Biochemist: Our target is a DUF4738 domain-containing protein from Bacteroidaceae, or possibly one domain of it, and the binder is a 76-residue minibinder.

Target sequence: MKKLIFFGLAMLMLISSCENKKAYRPSQFPNERNKHNFSFAIPYSMKKNSIVVRVRLNNGPQFEGVWDSGCSLPLKISKLEAEALVKNGTLSISDYKSNYPVTIANGQTSEYAVYMLKSISFVDQEGVEHMLSNIQAVIDDNVGTDILIGLPVMQALGDSYEISQYDQSIYFKE

Starting binder: MEFTYKLENEEMKRKVLLLMLDFHSKMKNNLKMEVFEDDDGYFYLKMKLKGDDDKVIKLFKEFDKKVKDVDKEVKE

Modelled complex:
């Protein structure tokens, strides 16, 4: 299986709040057709009109993250999550990858550090853990902001997904 | 104004990241950072401070002291 690689230059979007904008997507990835039905379902909860799922970072602590298909970043975490990962020994400054420019709503540009997390994982309705390795994460150094789980993570979990309000689950299929 | 710190071991790398998160939140647009690894496998934190007012310098001096304290602590 090939790594999900986002060309940093071509995939960069300058957004202050992960808007539902189309971003460049590499068309050069393999043309593999997935013909199977859904493979698994991840339970979610609703909190103030947001879809929230439980996630595990670096095979360690669990958090709640907002399922945000309008976010072009793989993952955005806050200072609090980053500090937890430092405390448990799975994140250090050597995981730094690059800087990421962000233009906020008032037109100002800030730079955020991007770190490579070892993994992000989700537990499905059957108790099976689905793990993605080497996930780029932007650390928002404002305290208490939500974790955002973005489109690149969703695309890595499956070819498509359906959100079922009936049983509050996200069904992934090829 | 540029500063570079050599991060000699894993404890230093972890503790400096915590210091950096706090420092970056206070500095915002006044700080540009970069991390690189040399051929021997040592990591370096390079920082460029933007702006020259007294607040920027004071914040940096606090950060620098904390990094130096960590460096002394892990070498003992």
């Amino acid at each position: 299986m090939k790594k999900l690689i986002f060309f940093g230059l071509a995939m960069l979007m300058l957004i202050s709040s992960c808007e539902n904008k189309k971003a460049y997507r590499p068309s050069q990835f393999p043309n593999e057709r997935n013909k199977h039905n859904f493979s698994f379902a991840i339970p979610y909860s609703m909190k103030k009109n947001s879809i929230v799922v439980r996630v595990r970072l670096n095979n360690g602590p669990q958090f709640e993250g907002v399922w945000d298909s309008g976010c072009s970043l793989p993952l955005k975490i806050s200072k609090l999550e980053a500090e937890a990962l430092v405390k448990n020994g799975t994140l250090s400054i050597s995981d730094y990858k690059s800087n990421y420019p962000v233009t906020i709503a008032n037109g100002q540009t800030s730079e955020y550090a991007v770190y490579m997390l070892k993994s992000i994982s989700f537990v499905d309705q059957e108790g099976v853990e689905h793990m993605l390795s080497n996930i780029q994460a932007v650390i928002d150094d404002n305290v208490g902001t939500d974790i955002l789980i973005g489109l690149p993570v969703m695309q890595a979990l499956g070819d498509s997904y359906e959100i079922s309000q009936y049983d509050q689950s996200i069904y992934f299929k090829e | 104004m540029e500063f570079t710190y050599k991060l000699e071991n894993e404890e230093m790398k972890r503790k400096v990241l915590l210091l950096m998160l706090d420092f970056h939140s206070k500095m915002k647009n006044n700080l540009k950072m970069e991390v690189f690894e040399d051929d021997d496998g040592y990591f370096y934190l390079k920082m460029k401070l933007k702006g020259d007012d007294d607040k920027v310098i004071k914040l940096f001096k606090e950060f620098d002291k904390k990094v130096k304290d960590v460096d002394k602590e892990v070498k003992e």

Where is the site?

Structural biologist: It spans target helix residues including K79, V86 and I93, strand residues including E111, Y115 and I139, and loop residues including D141. The binder presents its first helix, the following loop and its strands. All structures and outcomes here are computed, not measured.

Biochemist: Taking the starting binder as the reference, does L17V+H24F improve affinity?

Structural biologist: No, predicted affinity drops. Both swaps lie in the first helix. The shorter V17 loses target L91, while F24 trades hydrogen bonds to target E111 and D141 for packing against N99 and E111 through A113. Either could be responsible.

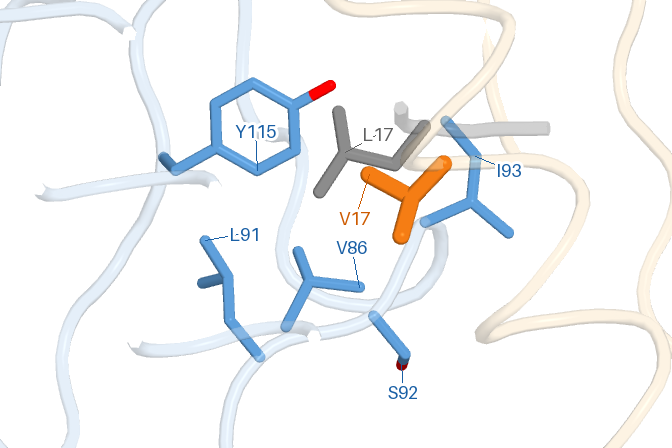
L17V beside target V86, L91, S92, I93 and Y115, with the old side chain gray, the new orange and target residues blue. Each close-up shows one of several predicted models, with close polar atoms joined by dashes; the text counts only contacts that most of the models share.

Biochemist: How does L17F+M33L alter recognition of the target?

Structural biologist: Predicted recognition is essentially unchanged. F17 keeps leucine's partners, target V86, L91, S92, I93 and Y115, suggesting room for a ring. On the second strand, L33 still touches target Y96 and keeps the backbone hydrogen bond to N99.

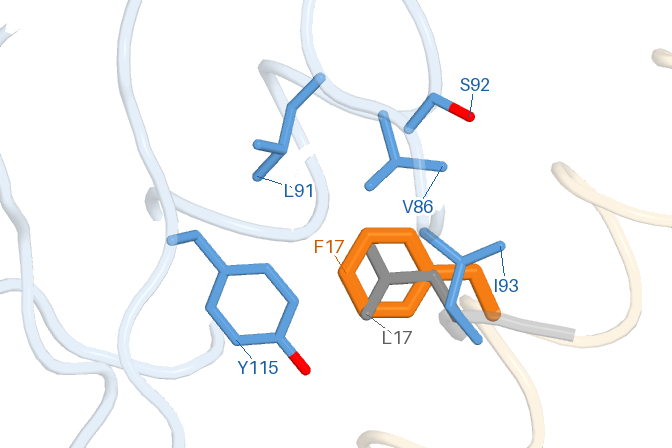
L17F among target V86, L91, S92, I93 and Y115.

Biochemist: What does L21M+M33L do to the interaction?

Structural biologist: The modelled interaction is diminished. In the first helix, M21 adds target A82 to K79 and I139, while L33's backbone bond shifts from target N99 to Y96. Since M33L appeared tolerated alongside L17F, I suspect the more flexible methionine at 21.

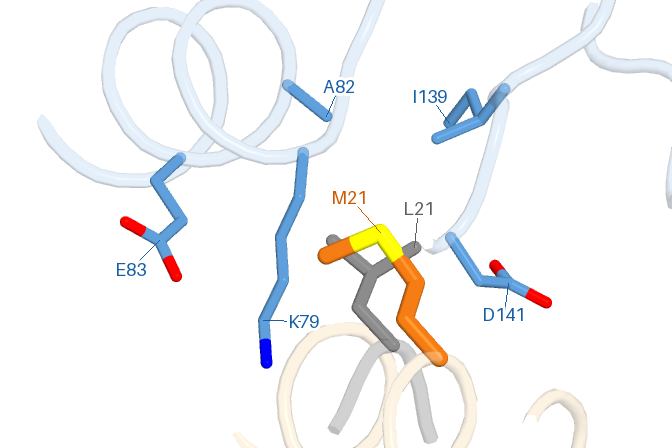
L21M near target K79, A82, E83, I139 and D141.

Biochemist: Does K28R+F43V+V70A raise affinity?

Structural biologist: Yes, predicted affinity improves, and this design becomes the reference. In the loop, K28 only grazed the target, whereas R28 packs against target Y112 and forms a salt bridge with D141, both suited to its flat, charged tip. On the third strand, V43 retains target S94. Position 70, in the second helix, makes no lasting contact either way. Arginine is a plausible contributor, but the swaps aren't separated.

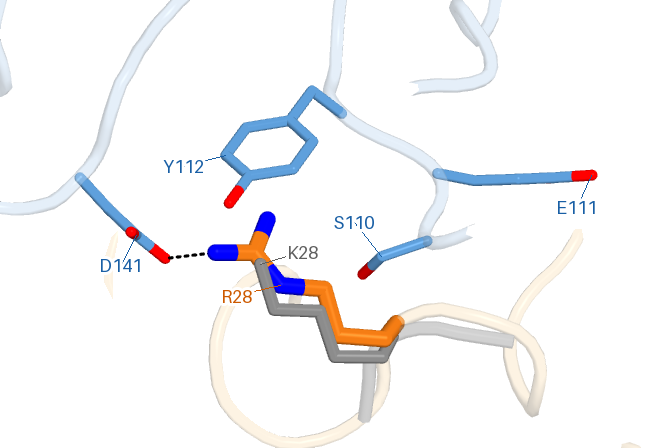
K28R near target S110, E111, Y112 and D141, with the old binder overlaid on the new pose.

Biochemist: How does recognition respond to L21H+D22L?

Structural biologist: It worsens sharply in the prediction. H21 keeps target K79 and trades A82 for I139, placing a polar ring against nonpolar surface. Neighbouring position 22 only brushes K79 either way, but loses a charge that complements that lysine.

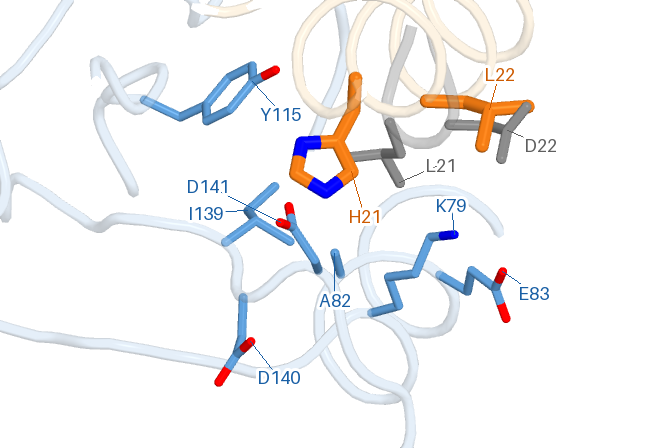
L21H+D22L near target K79, A82, E83, Y115, I139 and D141.

Biochemist: How does R28I+V43T change the interaction?

Structural biologist: It is predicted to weaken. I28 touches target E111 but gives up Y112 and the D141 salt bridge, while T43 still meets target S94. Losing the charge pair is the likelier cause.

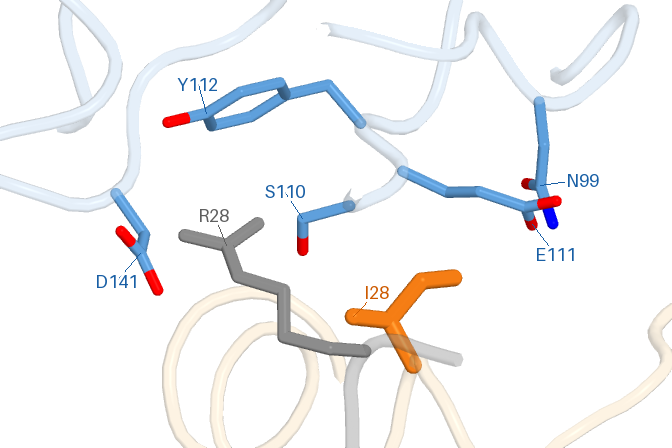
R28I near target N99, S110, E111, Y112 and D141.

Biochemist: Is affinity better with L18Y+H24N+K32Q?

Structural biologist: No, computed affinity falls. In the first helix, Y18 keeps target E83 but loses V86, and N24 only skims target A113, where histidine packed. On the second strand, neutral Q32 forfeits lysine's salt bridge to target E111. Any of these losses could matter.

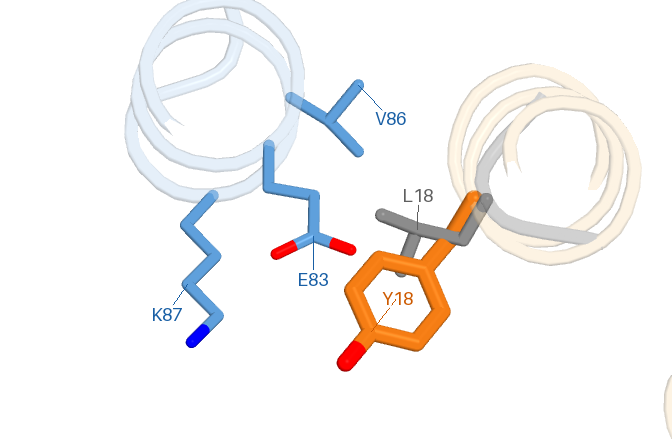
L18Y beside target E83, V86 and K87.

Biochemist: What happens to recognition with H24L+R28T?

Structural biologist: Predicted recognition is much worse. L24 leaves target A113, and short, uncharged T28 holds neither Y112 nor D141. Together they appear to loosen the end of the helix and the adjoining loop.

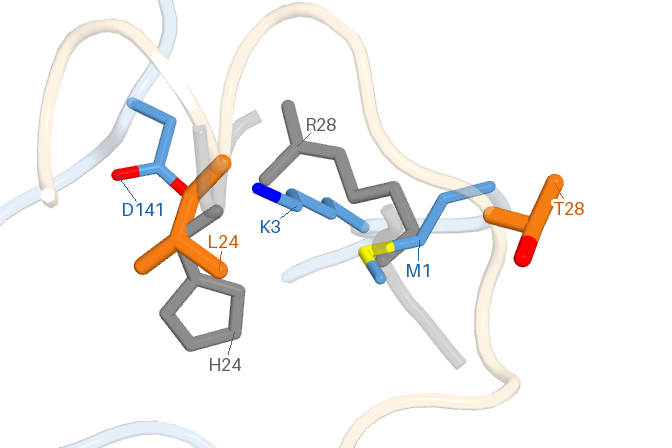
H24L+R28T with target M1, K3 and D141, the old binder overlaid on the new pose.

Biochemist: How does K13H+L17I+N29S alter the interaction?

Structural biologist: The modelled interaction is greatly diminished. H13, in the first helix, keeps the backbone bond to target I93, and I17 retains leucine's partners. The clearest loss is in the loop, where N29 hydrogen-bonded to the backbone of target T109 and E111. Serine is probably too short to do the same.

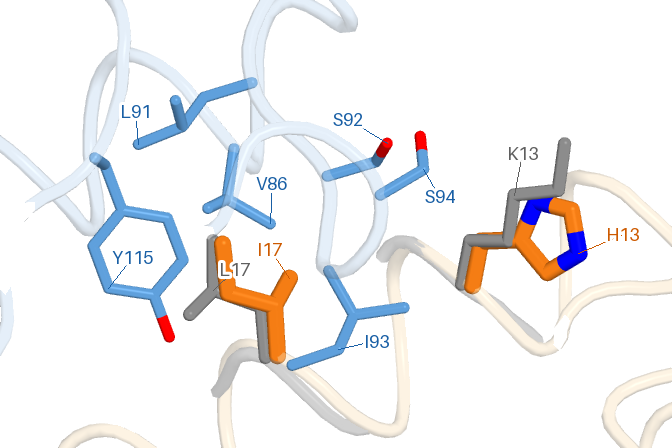
K13H+L17I beside target V86, L91, S92, I93, S94 and Y115.

Biochemist: Does D22E+H24F improve affinity?

Structural biologist: No, predicted affinity is steady. E22 makes no lasting contact, and aspartate made little. F24 extends from target A113 to N99, E111 and Y112, but binder K32 loses its salt bridge, perhaps offsetting that. This also makes L17V the stronger suspect in the first design, although the reference has since changed.

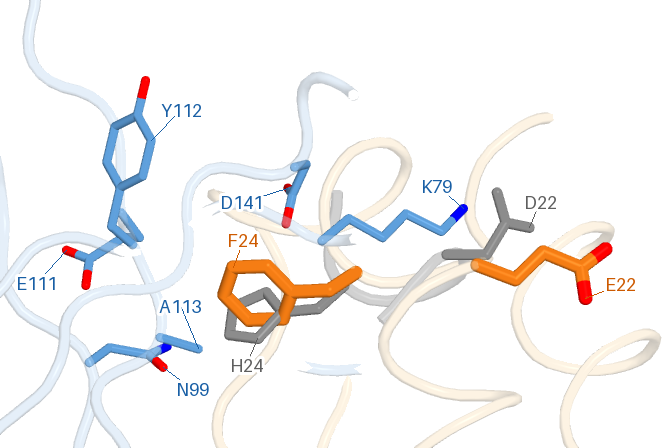
D22E+H24F near target K79, N99, E111, Y112, A113 and D141.

Biochemist: How does L21E+S25V+N29G affect recognition?

Structural biologist: It deteriorates greatly in the prediction. E21 leaves target K79 and A82 and hydrogen-bonds to Y115, but sets a charge beside hydrophobic I139. One helical turn along, V25 loses serine's hydrogen bond to target D141. G29 has no side chain to bond with the target backbone.

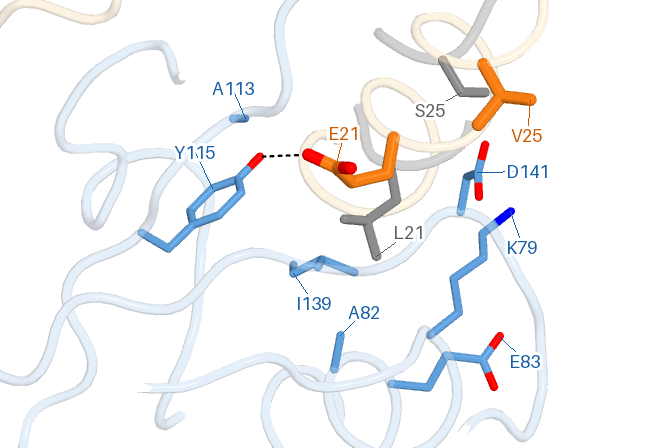
L21E+S25V near target K79, A82, E83, A113, Y115, I139 and D141.

Biochemist: What does L7K+L21M do to the interaction?

Structural biologist: It is predicted to weaken greatly. On the first strand, K7 loses leucine's faint contact with target I93. M21 keeps target A82 and trades K79 for Y115. Binder K13 also loses its packing and backbone bond with I93, so that end of the interface may be unsettled.

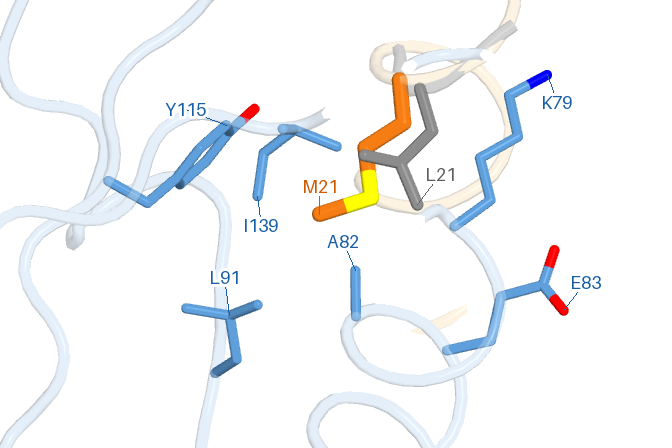
L21M among target K79, A82, E83, L91, Y115 and I139.

Biochemist: Does L17Y+K32R+M33R help affinity?

Structural biologist: No, predicted affinity drops steeply. The binder has no reliable placement, so new contacts can't explain it. Previously L17 filled a largely hydrophobic patch, K32 paired with target E111, and M33 lay against Y96. Burying a hydroxyl at 17 or a charge at 33 could be costly, but that is conjecture.

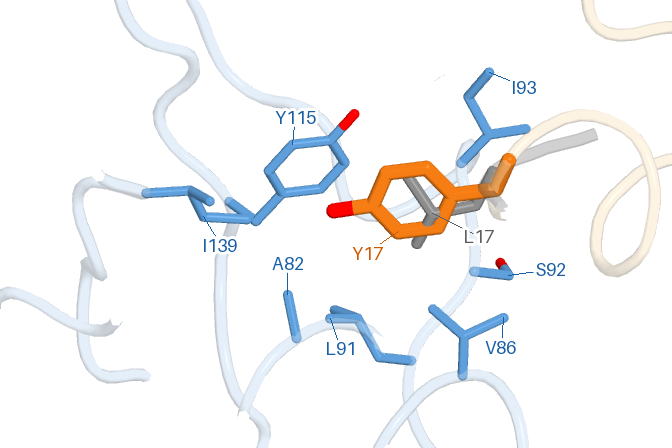
L17Y with target A82, V86, L91, S92, I93, Y115 and I139.

Biochemist: How does H24M+N29E alter recognition?

Structural biologist: Predicted recognition worsens. M24 loses target A113, and E29 loses the hydrogen bonds to the target backbone at T109 and E111. Unlike asparagine, glutamate cannot donate a side-chain hydrogen bond, and nearby E111 may repel it.

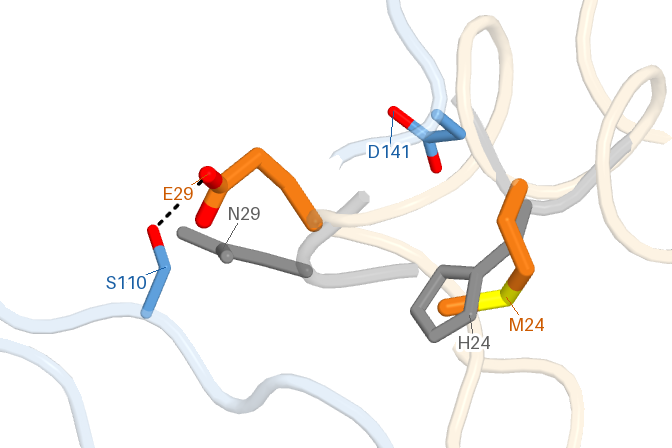
H24M+N29E near target S110 and D141, with the old binder overlaid on the new pose.

Biochemist: How does K13E+S25K change the interaction?

Structural biologist: The modelled interaction is enhanced, making this design the reference. E13 keeps the packing and backbone bond with target I93 and adds a hydrogen bond to S94. K25 loses serine's hydrogen bond to target D141 but still packs there, bringing positive charge near the acid, though without a salt bridge. Either swap could help.

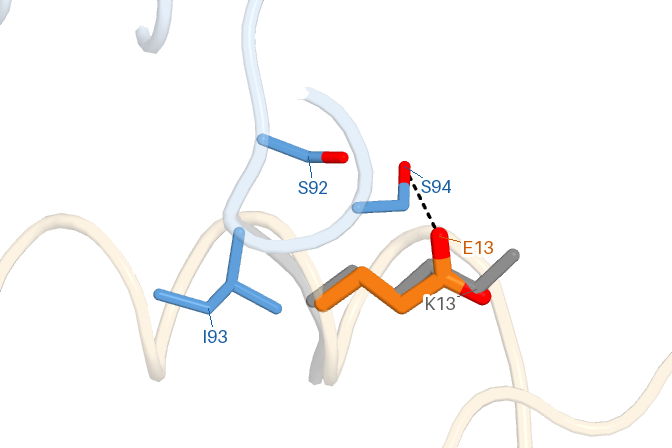
K13E beside target S92, I93 and S94.

Biochemist: Does L18Y+L21M increase affinity?

Structural biologist: No, computed affinity declines. Y18 again loses target V86, suggesting that the ring fits poorly. M21 keeps target K79, A82 and I139, so its contacts reveal no defect, although every design containing it has fared worse.

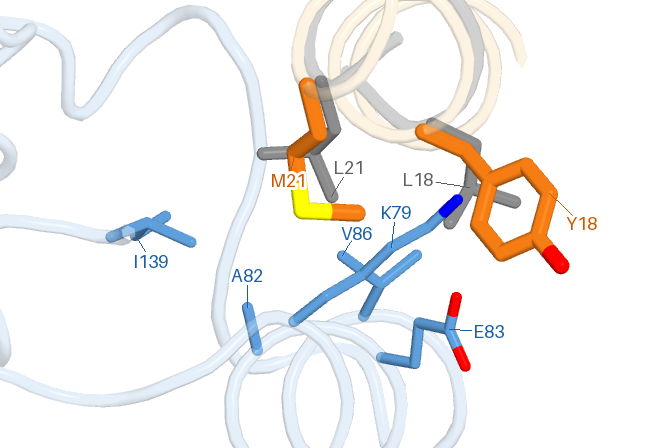
L18Y+L21M near target K79, A82, E83, V86 and I139.

Biochemist: What does L18M+K32Y+V43R do to recognition?

Structural biologist: Predicted recognition is far worse. M18 retains target E83 and V86, and R43 still touches S94, but Y32 loses the E111 salt bridge. Binder E13 also loses its hydrogen bonds to target I93 and S94, perhaps because the bulky arginine crowds that region.

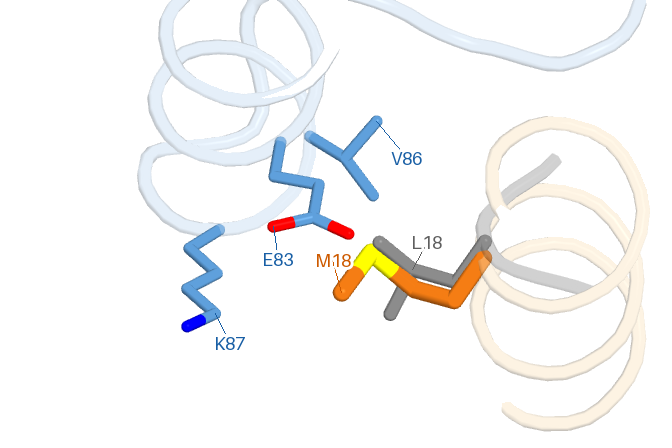
L18M beside target E83, V86 and K87.

Biochemist: Which design is best overall?

Structural biologist: The one carrying K13E+S25K+K28R+F43V+V70A. It is predicted to bind far better than the starting binder, with a confidently modelled interface.

Final binder: MEFTYKLENEEMERKVLLLMLDFHKKMRNNLKMEVFEDDDGYVYLKMKLKGDDDKVIKLFKEFDKKVKDADKEVKE

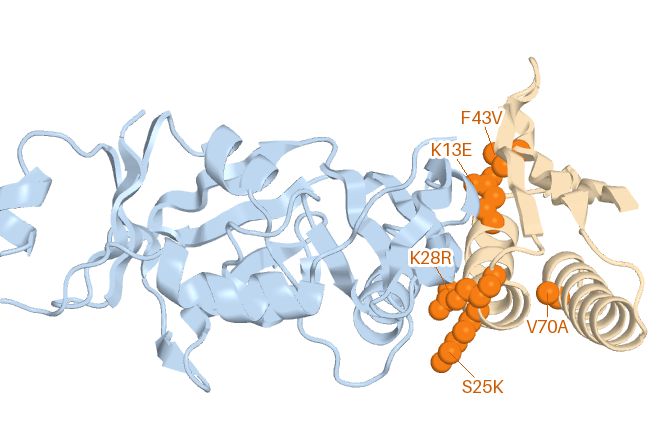
The whole final complex, with the target pale blue, the binder pale orange and side chains that differ from the start as orange spheres.

Biochemist: So what does this target want from a binder?

Structural biologist: The predictions favor a hydrophobic helix face, with leucines at binder positions 17, 18 and 21 covering target A82, V86, I93, Y115 and I139. Phenylalanine seems tolerated at 17. Binder V16, M20 and V35 add packing around target I93, and M33 lies against Y96.

Around that patch, they favor polar partners: binder E13 for target S94, K25 and R28 near D141, N29 for the backbone of T109 and E111, and K32 for E111's charge. Position 24 seems to suit a ring, histidine or phenylalanine, against target A113, and valine serves at 43.

They argue against polar residues or methionine at 21, tyrosine at 18, replacing N29, and removing the positive charge at 28 or 32. Because every design combines swaps, these individual preferences remain inferences.